# Minibinder mutations against a Vagococcus FeoA-like protein

The target was the ferrous iron transporter FeoA-like domain-containing protein from Vagococcus.

Target sequence: MQLTEAVIGQKYYVSELLLTGSSERHLANLGLVAGAPIRVISKKKSGDYIVKVKDSRLAMDDRVVNQIRITSEERQNQVPQTLAEISVGDSVVVDKIVGPKEVKRRLMDMGLTAGTPVVIRKVAPLGDPLELSVRGYELTLRKTEAETIMVKEG

Starting binder sequence: GYDLRRILARYVQYFTVRPERAREIARDALRDAVREEGISVSEVEREIERLVDEIVEEMRRNGSIFLEIDENGGYIVYPQ

Structure prediction before any mutation:
């Protein structure tokens, strides 16, 4: 979304910068880079903004404002991971299941629905099978099943 | 009187603005900073305009669109 759509005071993250040249370098040195947290402190009718980046407040005109794109989602949520890629001992949250209808239904019936926390307990040699903990009980999955389960940090 | 340079420096540390916008953005930032300190803008309007003039002149003299106000009320100008 555009920075102009930000709610004043609310935390967002820089998703894309269209800035180039010395402006890009100077603002990057102040922490204005993709993935960085950003808040709008003040918006003026002129299109001039004051934003907070890192430990600084920056006053910027409408040309700079219009070159900043933001998202409400943290940068890491933009890189998809499957349950098969998670290390033993780590906790993650199920995002969605992407696979054949029968596999999806079976995994959901086992409790692997969106928002469900999962911990990887054991992984056999060669990555198959995987033992995980879900809602206090153990599940065993094949690697191919775990590869259909998209996860995010909890 | 009030130390408007320090008040501004506590409120905003950097300006990235094209020269033709400098006066308006500096004035707006100073008014906001003064209000945040609990000072009536009408009490210091003349002082605000003087500091705005200084900020605008510094930006124009250096040709920079990037200006930092340090915590002691001085200016740091980054060349383009």

All complexes described here were modeled, and all binding outcomes are predictions rather than measurements.

## 1. Q13M + R18K

This candidate gave a large predicted loss against the starting design and could not be docked reliably. Binder Q13 had hydrogen-bonded to the backbone of target R57, while R18 formed salt bridges with target D61 and D62. Methionine lacks glutamine's amide and lysine lacks arginine's broad hydrogen-bonding head, so either change could have been responsible.

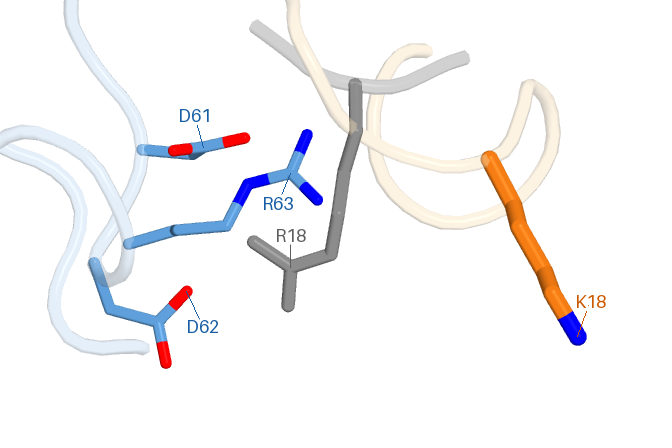
R18K overlaid on the earlier pose near D61, D62 and R63, with the old side chain gray, the new one orange and target residues blue. In every panel, a dashed line is a polar contact in that particular model; the description keeps to bonds found in a majority of the models.

## 2. R21P + E24H

The pair was predicted to be severely damaging, leaving no trustworthy pose. In the binder's second helix, R21 had hydrogen-bonded to target S46 and paired with D48. Proline removes that chemistry and can distort a helix, perhaps outweighing any relief from removing E24's negative charge near target D48.

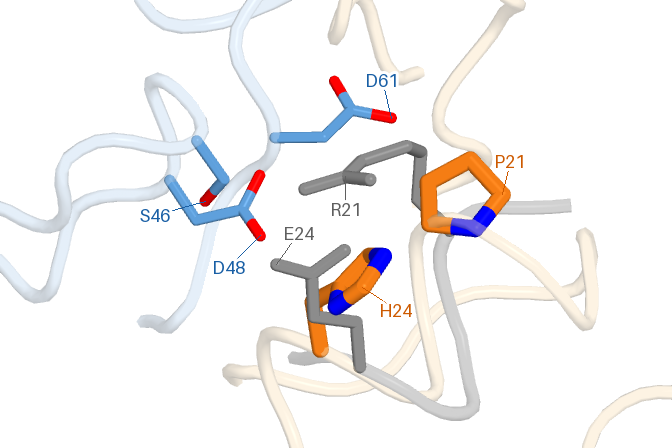
R21P + E24H overlaid on the earlier pose near target S46, D48 and D61.

## 3. T16I + A29N

These mutations were predicted to improve binding, and the candidate became the incumbent. On the binder's first strand, I16 kept threonine's backbone hydrogen bonds to target A59 and D61 and extended its nonpolar contacts from M60 and V64 to L27 and L58. Binder A29 had only grazed target I50, whereas N29 hydrogen-bonded to K44. Both changes looked chemically suitable, but the pose also shifted, and neither could be credited alone.

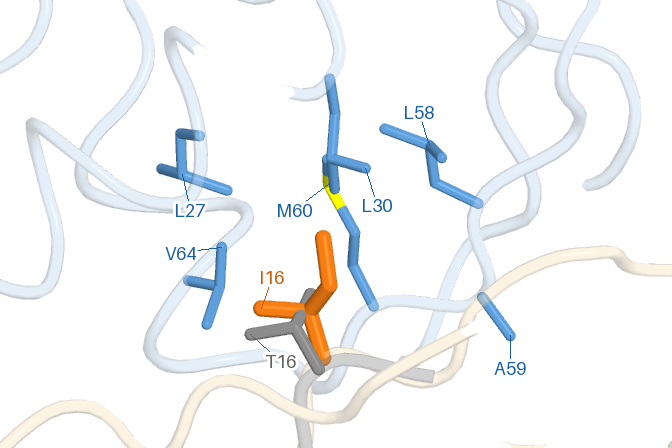
T16I among target L27, L30, L58, A59, M60 and V64.

## 4. I16L

Leucine was predicted to be neutral, so isoleucine stayed. Binder L16 preserved the backbone bonds and the packing against target M60 and V64 but lost L27 and L58, suggesting some latitude in how an aliphatic side chain filled this site.

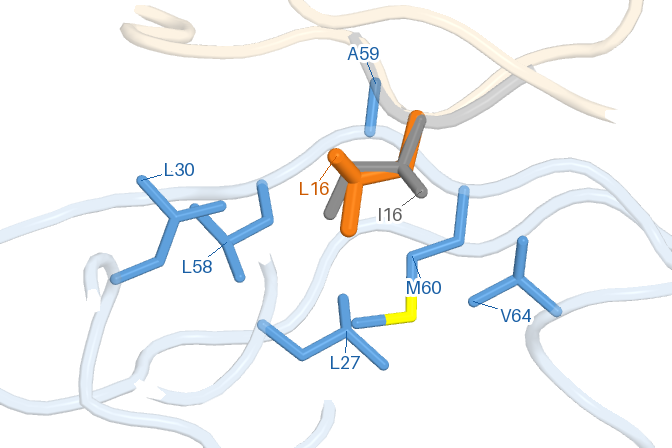
I16L beside target L27, L58, M60 and V64.

## 5. R21Q + E24Y

A large predicted loss followed, with no dependable pose. Binder R21 had been forming salt bridges with target D48 and D62, while E24 only brushed S46. Glutamine suits helices better than proline but is also uncharged, hinting that the positive charge mattered, although E24 changed in both candidates.

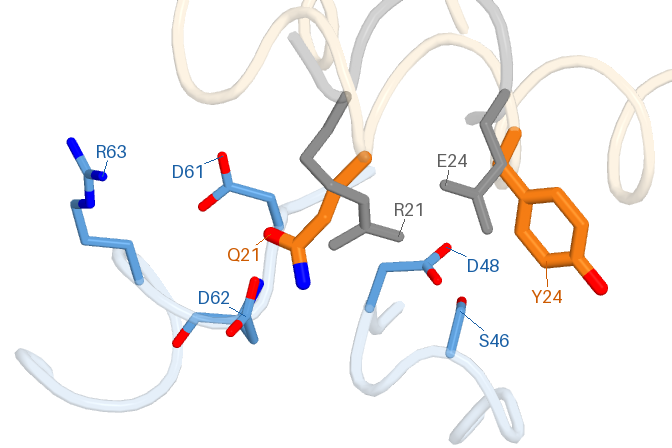
R21Q + E24Y overlaid on the earlier pose near target S46, D48, D61 and D62.

## 6. N29Q + V77M

This combination was predicted to be deleterious. The longer binder Q29 lay against target I50 and A59 instead of hydrogen-bonding to K44. On the binder's third strand, M77 added target S23 to valine's contact with H26. The extra packing may not have compensated for the lost bond.

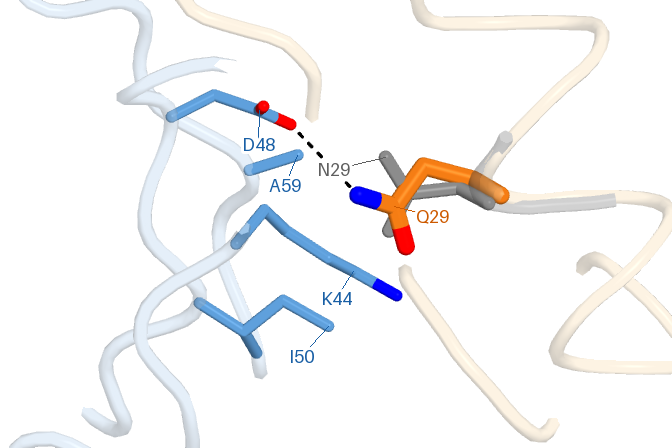
N29Q near target K44, D48, I50 and A59.

## 7. I65N

This single mutation produced a predicted gain and was carried forward. Neither residue at this binder loop position touched the target consistently. Elsewhere, binder V12 traded target I50 for R57 and L58, and the neighboring F66 gained target H26. Asparagine may have favored a useful loop conformation, but direct contacts did not explain the gain.

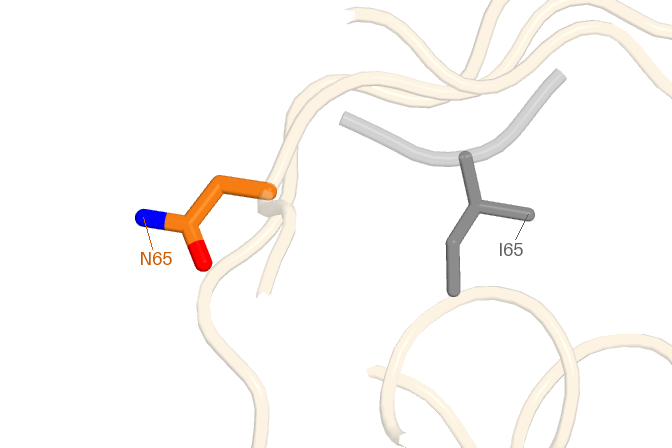
I65N with the old binder overlaid on the new pose and no target residue close enough to show.

## 8. V12W + D28Y

The candidate was predicted to impair binding severely, and its placement was uncertain. Binder V12 had nestled against target R57, L58 and A59, while D28 sat near the like-charged target D48. Introducing bulky aromatic rings may have cost more than removing that repulsion returned.

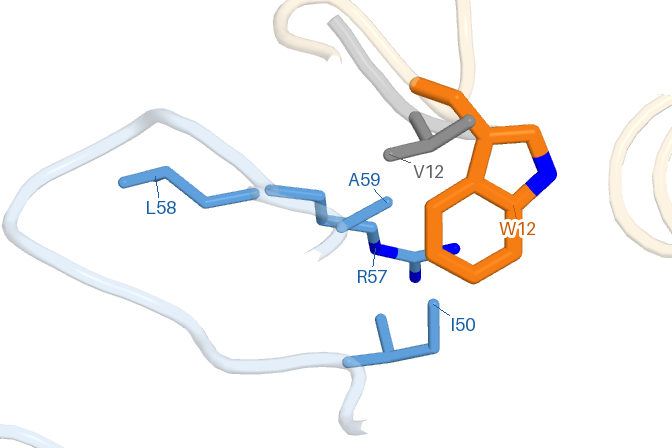
V12W near target I50, R57, L58 and A59.

## 9. I16L + E58L

Together these were predicted to be beneficial, and both entered the incumbent. Binder L16 retained target L27 and V64 but exchanged L58 for S23, and binder N65 now hydrogen-bonded to S23. Position 58, in the binder's third helix, stayed clear of the target. Since I16L alone had been neutral before N65 arrived, the gain could reflect the new background, an indirect effect of E58L, or both.

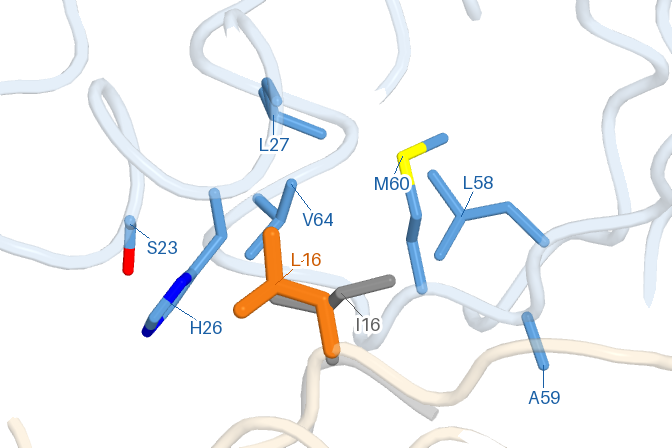
I16L near target S23, L27, L58 and V64.

## 10. R18H + D32E

The result was a large predicted loss and a different pose. Binder R18's salt bridges to target D61 and D62 vanished, as did binder D32's to target K44, and neither replacement made lasting contact. Histidine, shorter and mostly uncharged, is a poor substitute beside aspartates, though the longer E32 may also have contributed.

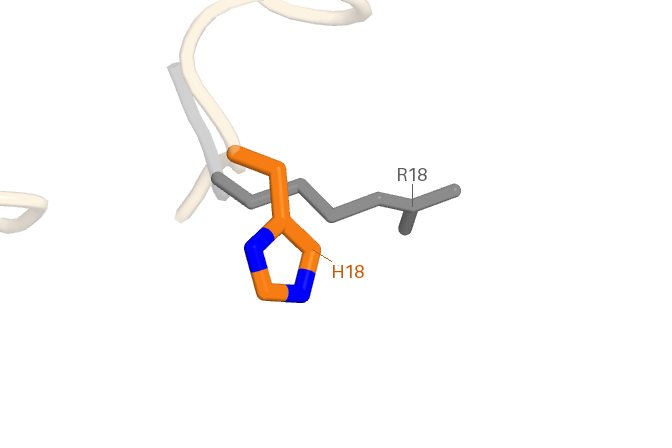
R18H with the old binder overlaid on the new pose and no target residue near enough to draw.

## 11. Q80M

The mutation was predicted to be tolerated, without displacing the incumbent. The binder's terminal glutamine had skimmed target S22 and R25. M80 hydrogen-bonded to S22 through its backbone, an interaction that needs no particular side chain.

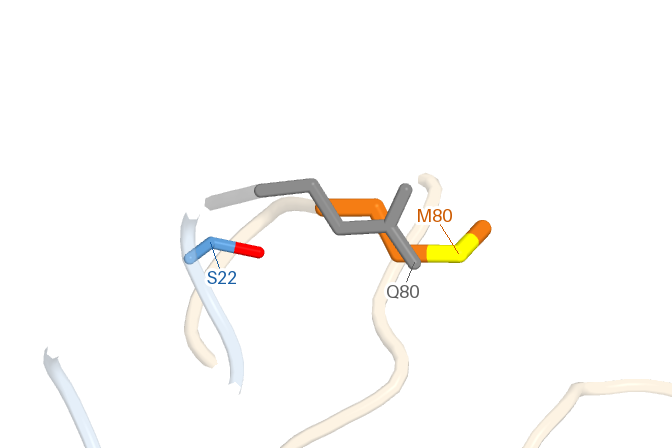
Q80M beside target S22.

## 12. L16F + F66H

This pair was predicted to be strongly deleterious. Binder F16 left target S23 and V64 and reached toward H26 and L30, which binder F66 had covered. H66 hydrogen-bonded to target S23 and H26 but gave up L30, and binder N65 lost its bond to S23. The new polar contacts apparently could not replace the original arrangement.

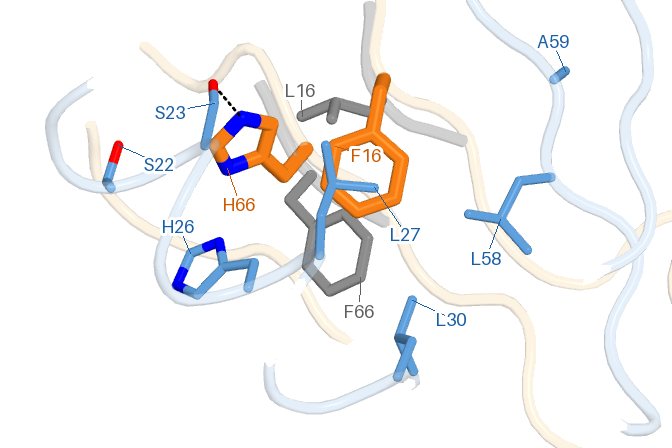
L16F + F66H near target S23, H26, L27 and L30.

## 13. L16I + N65L

A large predicted loss resulted. Binder I16 recovered target L58 and M60, but L65 could not reproduce asparagine's hydrogen bond to target S23, and binder R21 lost its salt bridge to target D48. Isoleucine had served in earlier incumbents, making N65L the likelier cause, though this was not isolated.

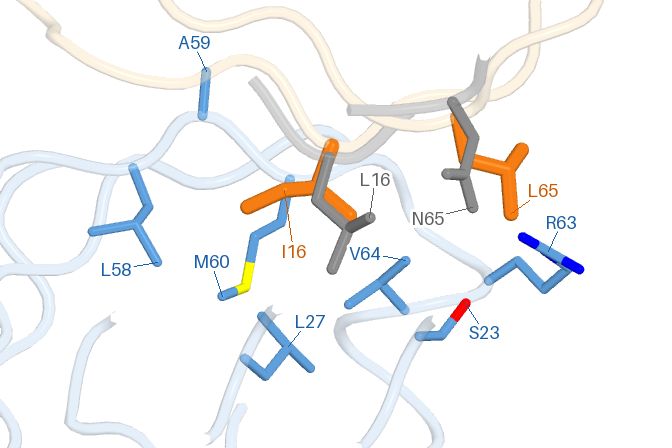
L16I + N65L near target S23, L27, L58, M60 and V64.

## 14. V12W + L16Y

These mutations were predicted to be damaging. Binder W12 gained target I50 and A59 while losing L58, and Y16 kept leucine's contacts and added a hydrogen bond to target S23. However, binder F15 lost target A59, and R21 lost its salt bridge to target D48, suggesting that the larger rings disturbed the surrounding fit.

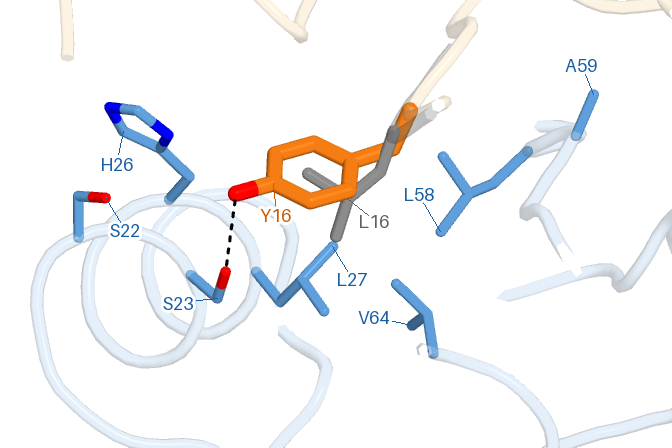
L16Y near target S23, L27 and V64.

## 15. V12G + F15L

Shrinking both side chains was predicted to impair binding greatly. Binder V12 had rested against target R57 and L58, and F15 against A59, but their replacements made only glancing contact. Both ends of this packing were probably weakened, and glycine may also have loosened the approach to the binder's first strand.

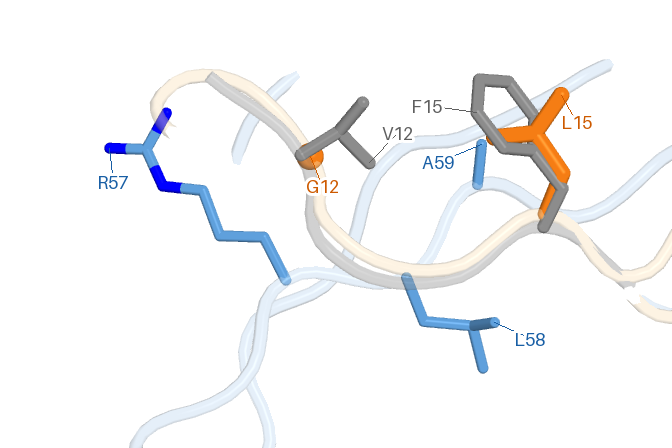
V12G + F15L beside target R57, L58 and A59.

## 16. Y11E

Glutamate brought a predicted loss. In the binder's first helix, E11 formed a salt bridge with target R57 but abandoned tyrosine's contact with I50, and binder V12 came away from target R57 and L58. Nonpolar packing seemed more valuable here than the new charge pair.

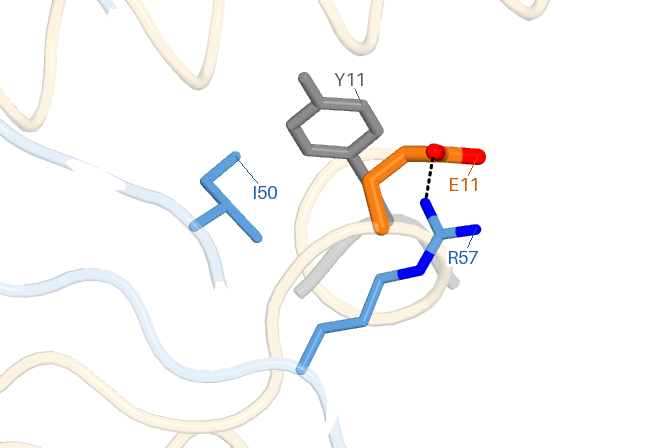
Y11E near target I50 and R57.

## 17. E36D

The shorter acid was predicted to be neutral and was not retained. Binder E36 had only marginal contact with target R57, and D36 made no persistent contact, so there was probably little to lose.

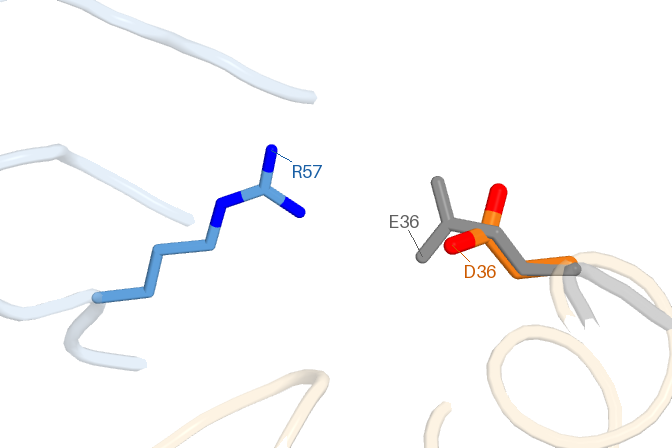
E36D near target R57.

## The final design and what the target favors

The best design was candidate 9, carrying T16L + A29N + E58L + I65N. It gave a large predicted gain over the start, with a confidently modeled interface.

Final binder sequence: GYDLRRILARYVQYFLVRPERAREIARDNLRDAVREEGISVSEVEREIERLVDEIVELMRRNGSNFLEIDENGGYIVYPQ

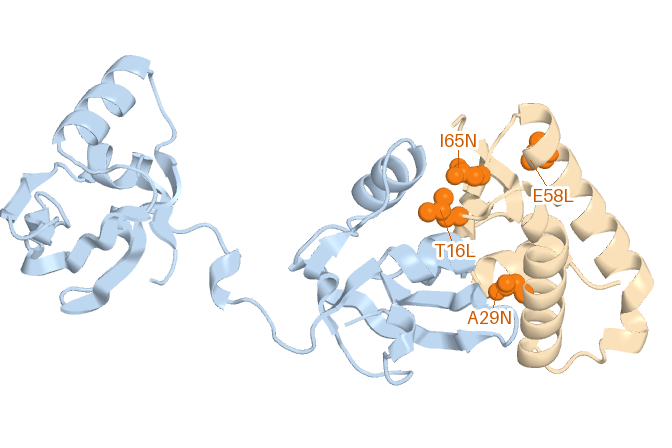
The final complex, with the target pale blue, the binder pale orange and side chains that differ from the start as orange spheres.

The predictions favored backbone pairing of binder Q13, Y14 and L16 with target R57, A59 and D61, supported by nonpolar packing. The preferred binder had leucine or isoleucine at 16 against target L27 and V64, and valine at 12 against R57 and L58. Aromatic Y11, Y14, F15 and F66 covered target I50, L30, A59 and H26 between them.

Around this core, the models favored arginines at binder 18 and 21 facing target D48, D61 and D62, an aspartate at 32 facing K44, and asparagine at 65 near S23. Binder positions 36 and 80 tolerated the changes tried.

Predicted losses accompanied replacing either arginine, placing aromatics at 12 or 16, shrinking 12 and 15, or trading the hydrophobic rings at 11 or 66 for polar contacts. Most of these warnings came from paired mutations, so they apply less certainly to individual positions.